# A minibinder for an ArsR family transcriptional regulator

The starting design is a 64-residue, three-helix minibinder that lays its first two helices against an ArsR family transcriptional regulator from Bacillota.

Target sequence: MKTDEKYVPVFKALGDETRLKIVEMLSDGELCACDILESFQLTQPTLSYHMKILTESGLVNSRKEGPRMRYSNNESMISSVKEFWDTIDSSSK

Starting design: MSEAREEAFRRIGRLVVETNEPDEETVARIARRLARFFSPNVPESSAERFARIFREVYRAMNER

Folding the sequences together gives this model.
């Protein structure tokens, strides 16, 4: 399964429980940095670190909304990873 | 069961363990969350199987 190498940054990004929970939260829609800070009791530098890892992995997109950052899941990447997971999780009966 | 399928999950588990210095409980929680997030109809036994695989990887990487 050499194709799993393209998902290395994805699973490294999700290998932290806080980052995985952030991605789960974003499945319900776009959030601002303030919503995420409140939910996880993170400092702003710590959140910026986590979101950098998530955006660089391709899992999360960011956009500037005035003075605030907003984040959303990259649904194309999420779907690609789900398909990959599904192929390795399939059981024969 | 395919050995290639299990090895793919073990590789993911190694990435998880390498990323932060998680304890074994954290690794198991991550395994369950990944399974539930990426496979929306995963049975409990399947999610626990992934947690078992990740725990085995954690123990192997911390072996003396």

Binder helix 1 runs across target V8, F11, K12, G15, W85 and I88. Helix 2 covers target L14, L20 and V23, and its arginines pair with target E17 and E24. Helix 3 reaches target W85 and D89 through F50.

All structures and outcomes here come from computation, not experiment. Each design applies its swaps to the best binder so far, called the template, and is compared with it.

## R5→Q, F9→Y, L15→I

In helix 1, R5 touches target I88, F9 touches target W85, I88 and D89, and L15 meets target V8 and K12. Computationally, the binder carrying these swaps binds comparably to the template, which stays. Q5 hydrogen bonds to the target backbone, Y9 bonds to target D89 but leaves W85, and I15 adds target F11. The new bonds may only repay the cost of displacing water.

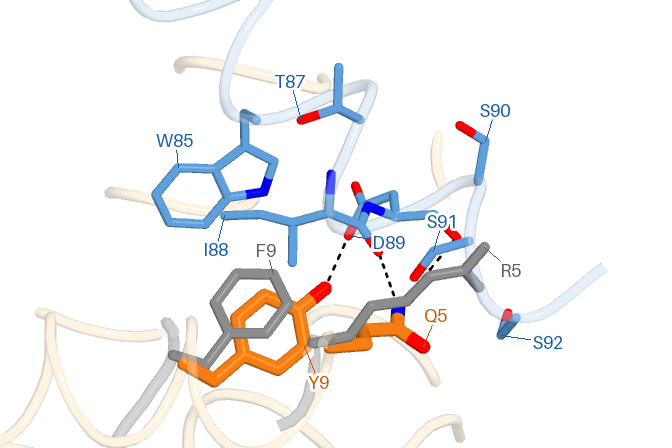
R5→Q and F9→Y near target W85, I88 and D89, with old side chains gray, new ones orange and target residues blue. In every panel, a dashed line is a polar contact in that particular model; the text follows the consensus of the predictions, so the two can differ.

## T19→E, L34→Y, A35→L

Loop residue T19 grazes target K12, G15 and R19. In helix 2, L34 sits against target L14, L20 and W85, and A35 skims that tryptophan. Should these swaps be adopted, the target is predicted to be held far more weakly. E19 forms a salt bridge with target R19, but Y34 leaves target L20 and W85 and bonds to the backbone of F11 and L14. A large, polar-tipped ring may fit this hydrophobic site poorly.

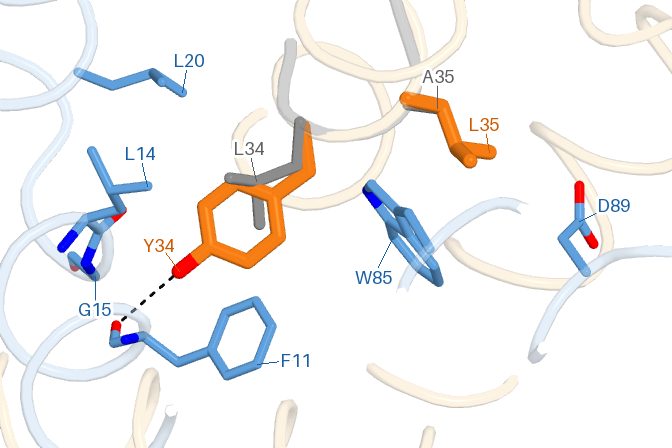
L34→Y and A35→L near target F11, L14, L20 and W85.

## R33→W, F37→I, S39→W

In helix 2, R33 pairs with target E17 and E24, and F37 rests on target V23, E24 and I78. Loop residue S39 brushes target W85, D86 and D89. These swaps are predicted to strongly disfavor complex formation. The binder cannot be placed reliably, so no contacts are available to explain the loss.

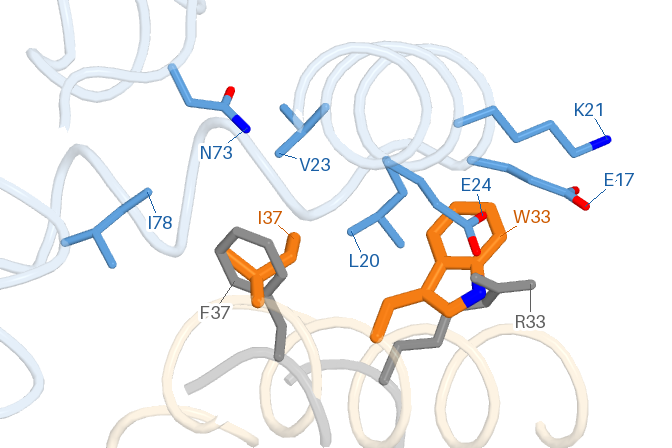
R33→W and F37→I with target E17, L20, V23, E24 and I78.

## F9→Y, T19→S, M61→V

F9 lies against target W85, I88 and D89, T19 grazes target K12, and M61 in helix 3 has no lasting contact. In the computation, this design binds about as well as the template, which is kept. Y9 again trades target W85 for a hydrogen bond to D89, and S19 bonds to the backbone of target K12. Gains and losses may cancel.

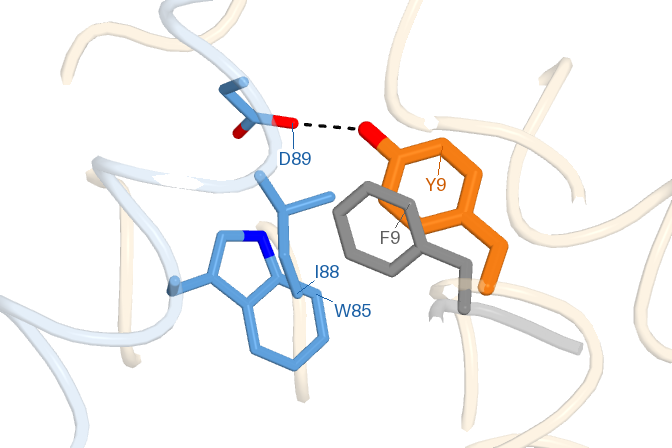
F9→Y beside target W85, I88 and D89.

## L15→I, T19→S, F50→I

L15 touches target V8 and K12, T19 lies at the interface edge, and F50 meets target W85 and D89. With these swaps, the target is expected to be held more tightly, and this design becomes the template. I15 adds target F11, S19 makes only glancing contact, and I50 keeps target W85 while leaving D89. Withdrawing a nonpolar ring from a carboxylate may help. Only F50→I is new, but it is not tested alone, so the credit belongs to the set.

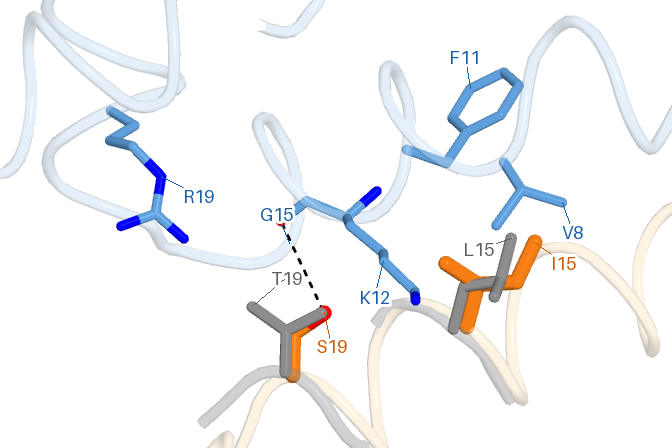
L15→I and T19→S near target V8, F11, K12 and R19.

## R5→K, I30→W, S46→Y

R5 touches target I88, I30 in helix 2 lies over target G15, D16 and E17, and S46 in helix 3 grazes target D89. The modelled result is that these swaps heavily disfavor complex formation. K5 shifts to target D89, and Y46 hydrogen bonds to target W85 and D89. W30 keeps the same partners, but R29 loses its packing against target E17 and R33 its salt bridge there. The bulky indole may crowd its neighbors.

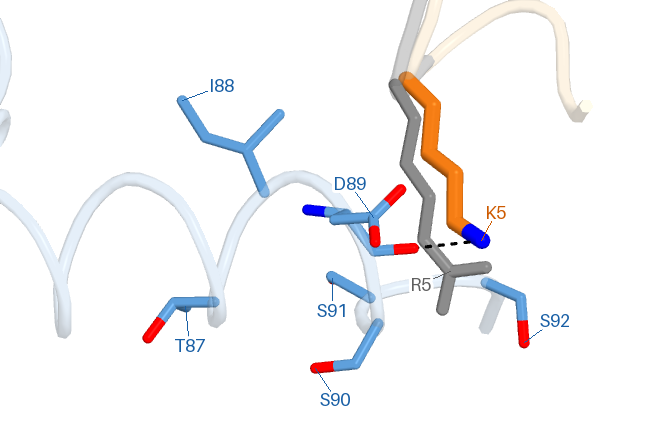
R5→K beside target I88, D89 and S90.

## E21→R, R29→P, I30→M

Loop residue E21 has no stable partner, R29 in helix 2 pairs with target E17, and I30 covers target G15 to E17. Computationally, this design binds unfavorably compared with the template. Binder positions 29, 30 and 33 all lose interactions with target E17, and L34 slips off target W85. Proline removes a complementary charge and may also distort the helix.

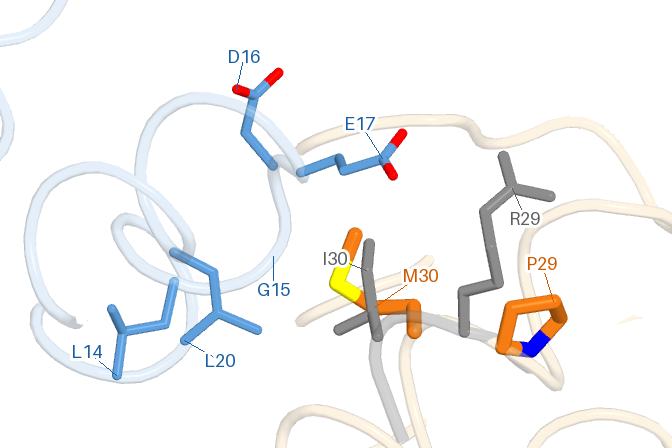
I30→M and R29→P near target G15, D16 and E17.

## F37→I, S39→T, P40→A

F37 spans target V23, E24 and I78. In the following loop, S39 hydrogen bonds to target D86 in this template, while P40 has no regular partner. Should these swaps be adopted, the predicted hold on the target is weaker. I37 retains only target E24, and T39 bonds to target W85 instead. The short, β-branched isoleucine probably cannot cover the patch that the ring does.

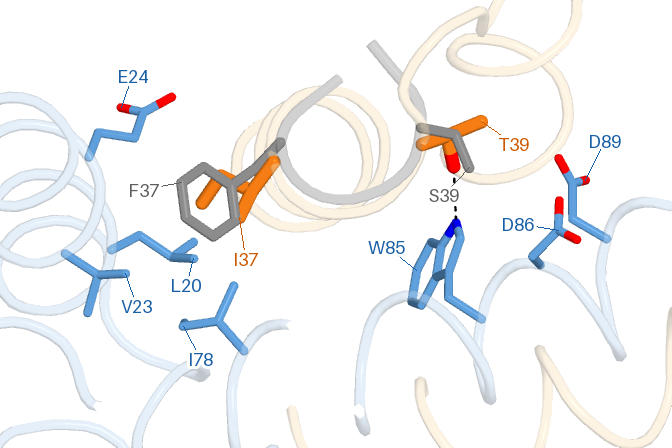
F37→I and S39→T near target V23, E24, I78, W85 and D86.

## F9→Y, E21→D, L34→I

F9 contacts target W85, I88 and D89, E21 is unengaged, and L34 contacts target L14, L20 and W85. These swaps likely leave predicted complex formation about the same, and the template stays. Y9 bonds to target D89 while keeping W85, and I34 exchanges target L14 for F11. One aliphatic side chain seems able to stand in for another here.

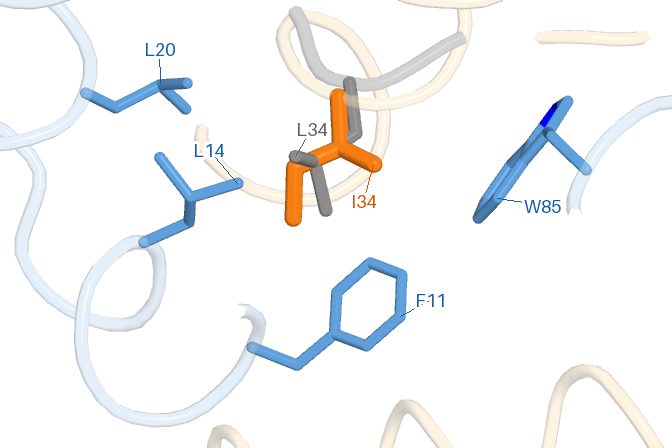
L34→I among target F11, L14, L20 and W85.

## E7→Q, F9→Y, L34→I

E7 in helix 1 makes no persistent contact, while F9 and L34 both touch target W85. The computed binding is comparable to the template's, so nothing is carried forward. Y9 and I34 behave as in the previous design, and Q7 stays free. R33 loses its salt bridge to target E17, which suggests that this pair is dispensable.

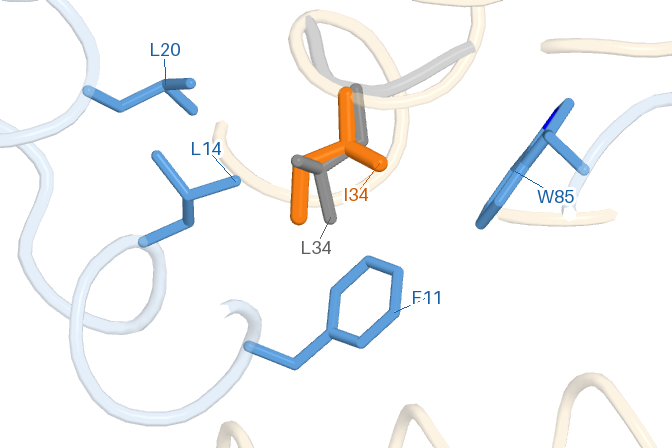
L34→I with target F11, L14, L20 and W85.

## R5→Q, F9→Y, P22→L

R5 leans on target I88, F9 on target W85, I88 and D89, and loop residue P22 has no settled contact. With these swaps, the target is predicted to be held more tightly, and this design becomes the template. Q5 hydrogen bonds to the backbone of target I88 and D89. Y9 bonds to target D89 while keeping W85 and I88, L22 grazes target G15, and R33 gives up target E17.

Q5 and Y9 brought no net gain in the first design, where Y9 lost target W85. They may work better alongside I50, or L22 may alter the loop, but the effects are not separated.

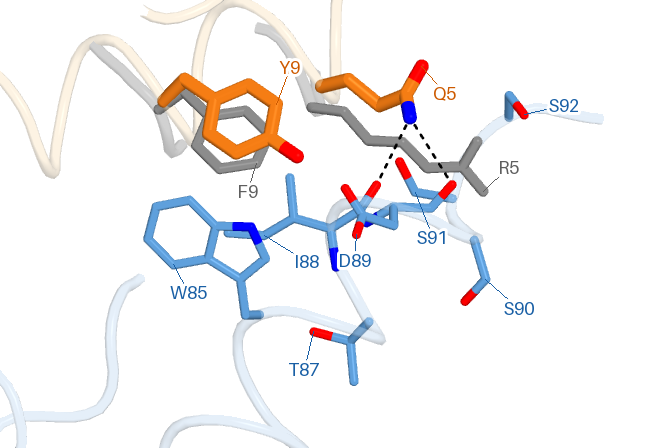
R5→Q and F9→Y beside target W85, I88 and D89.

## V42→A, I53→V, M61→V

Loop residue V42 and helix 3 residues I53 and M61 have no lasting target contacts. Shortening them is expected to leave complex formation essentially unaffected, and the template stays. The replacements also remain off the interface, which probably explains the result.

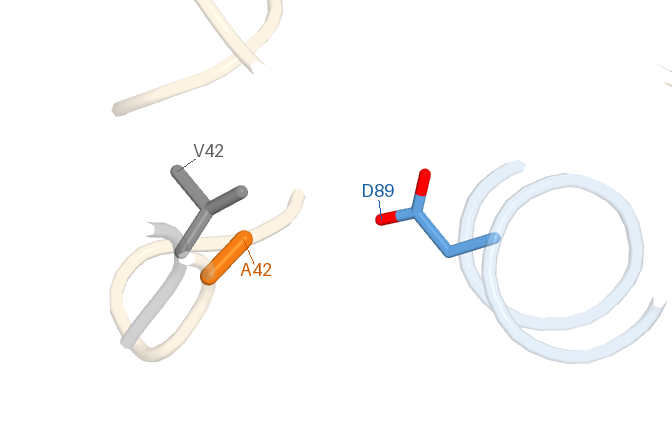
V42→A shown with target D89.

## F37→L, S46→T, M61→V

F37 covers target V23, E24 and I78, while S46 and M61 are unengaged. Computationally, this design binds much like the template, which is retained. L37 only brushes target L20, V23, E24, S27 and K82, and the other two stay free. The contacts do not explain why this looser fit is tolerated.

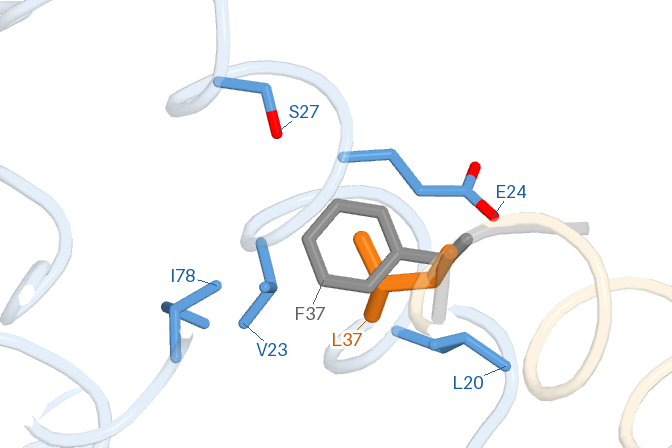
F37→L near target L20, V23, E24, S27 and I78.

## A4→E, F37→L, M61→V

A4 in helix 1 skims target M1 and S91, F37 sits on the patch around target V23, and M61 is off the interface. Should these swaps be adopted, the target is predicted to be held about equally tightly, so the template stays. E4 finds no partner, and L37 again makes only light contact. Leucine may suit this helical position better than isoleucine does, although the accompanying swaps differ.

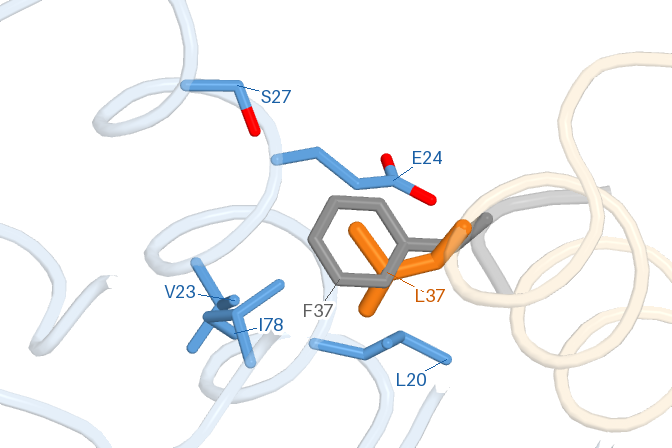
F37→L beside target L20, V23 and S27.

## I15→V, R33→A, F38→R

I15 touches target V8, F11 and K12. R33 lies along target L20 and K21 and pairs with E24, while F38 in helix 2 nestles among target L14, V81, K82 and W85. These swaps are predicted to greatly disfavor complex formation. V15 keeps its partners, but A33 only grazes target L20. R38 forms salt bridges with target D86 and D89 while abandoning L14, V81 and K82. The new charge pairs probably cannot replace the packing lost at both positions and the bridge to target E24.

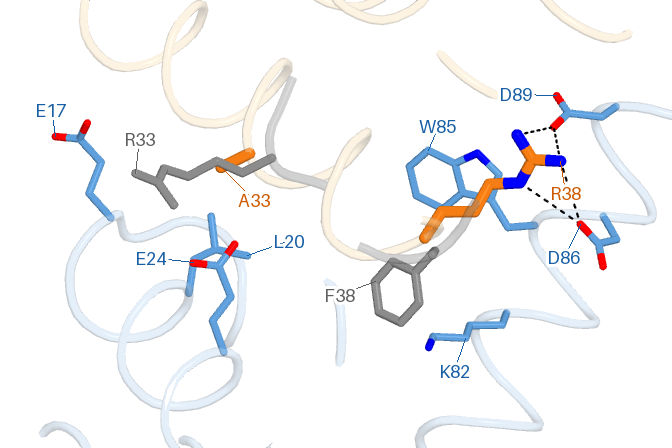
F38→R and R33→A near target L20, E24, W85, D86 and D89.

## G13→A, L34→I, E63→A

L34 touches target L14, L20 and W85, whereas G13 in helix 1 and E63 in helix 3 lack steady partners. In the model, this design binds comparably to the template, which stays. I34 keeps those contacts and adds target F11, and neither alanine engages. Isoleucine again appears to be an even exchange.

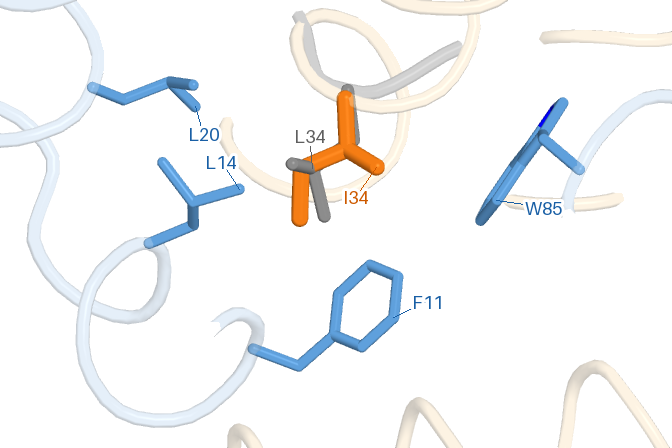
L34→I beside target F11, L14, L20 and W85.

## R33→H, L34→F, F37→Y

R33 pairs with target E24, L34 meets target L14, L20 and W85, and F37 reaches target V23, E24 and I78. With these swaps, the target is expected to be held more weakly. H33 makes a hydrogen bond in place of the salt bridge, F34 adds target F11, and Y37 loses target I78. Lost charge pairing, crowding at position 34 or the added hydroxyl could each contribute.

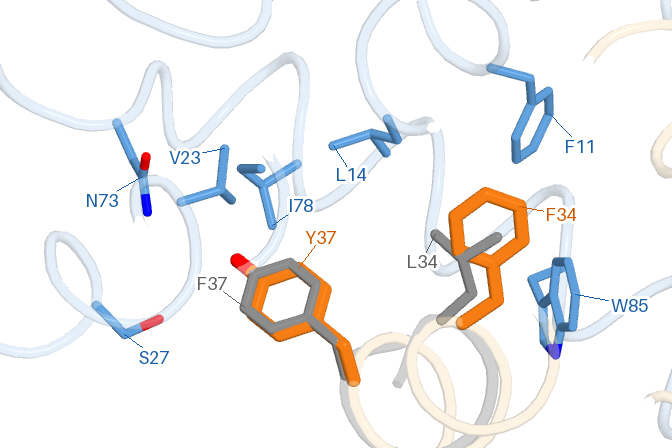
F37→Y and L34→F near target F11, L14, V23, I78 and W85.

## The best design and what the target favors

The best design carries R5→Q, F9→Y, L15→I, T19→S, P22→L and F50→I. Its interface is modelled with confidence, and its predicted binding is far better than that of the start.

Final design: MSEAQEEAYRRIGRIVVESNELDEETVARIARRLARFFSPNVPESSAERIARIFREVYRAMNER

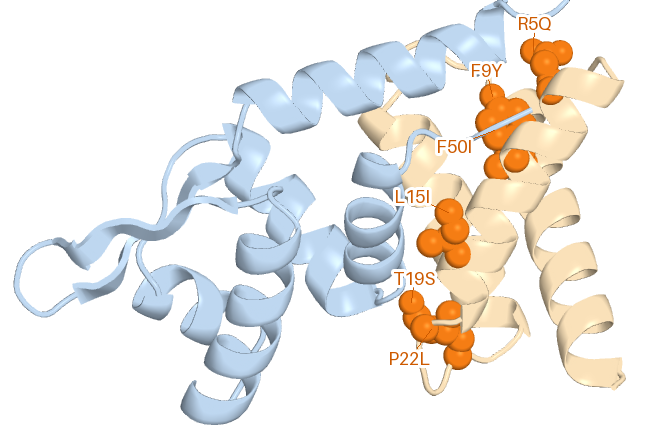
The whole final complex, with the target pale blue, the binder pale orange and side chains that differ from the start as orange spheres.

The predictions favor a hydrophobic center, with binder I12 and I15 against target F11, and L34 and F38 against target L14 and W85. Position 34 accepts leucine or isoleucine, and position 37 phenylalanine or leucine. Isoleucine is the favored choice at position 30, over target G15 to E17, and is part of an improved set at position 50.

Around this center, the favored design pairs R29 and R33 with target E17 and E24, and offers hydrogen bonds from Q5 and Y9 around target D89. Extra polar contacts do not guarantee a predicted gain, and conservative swaps off the interface change little.

Although the swaps are only tested in groups, the predictions argue against aromatic rings at 30 or 34, proline at 29, replacing R33, isoleucine or tyrosine at 37, and trading the ring of F38 for a charge.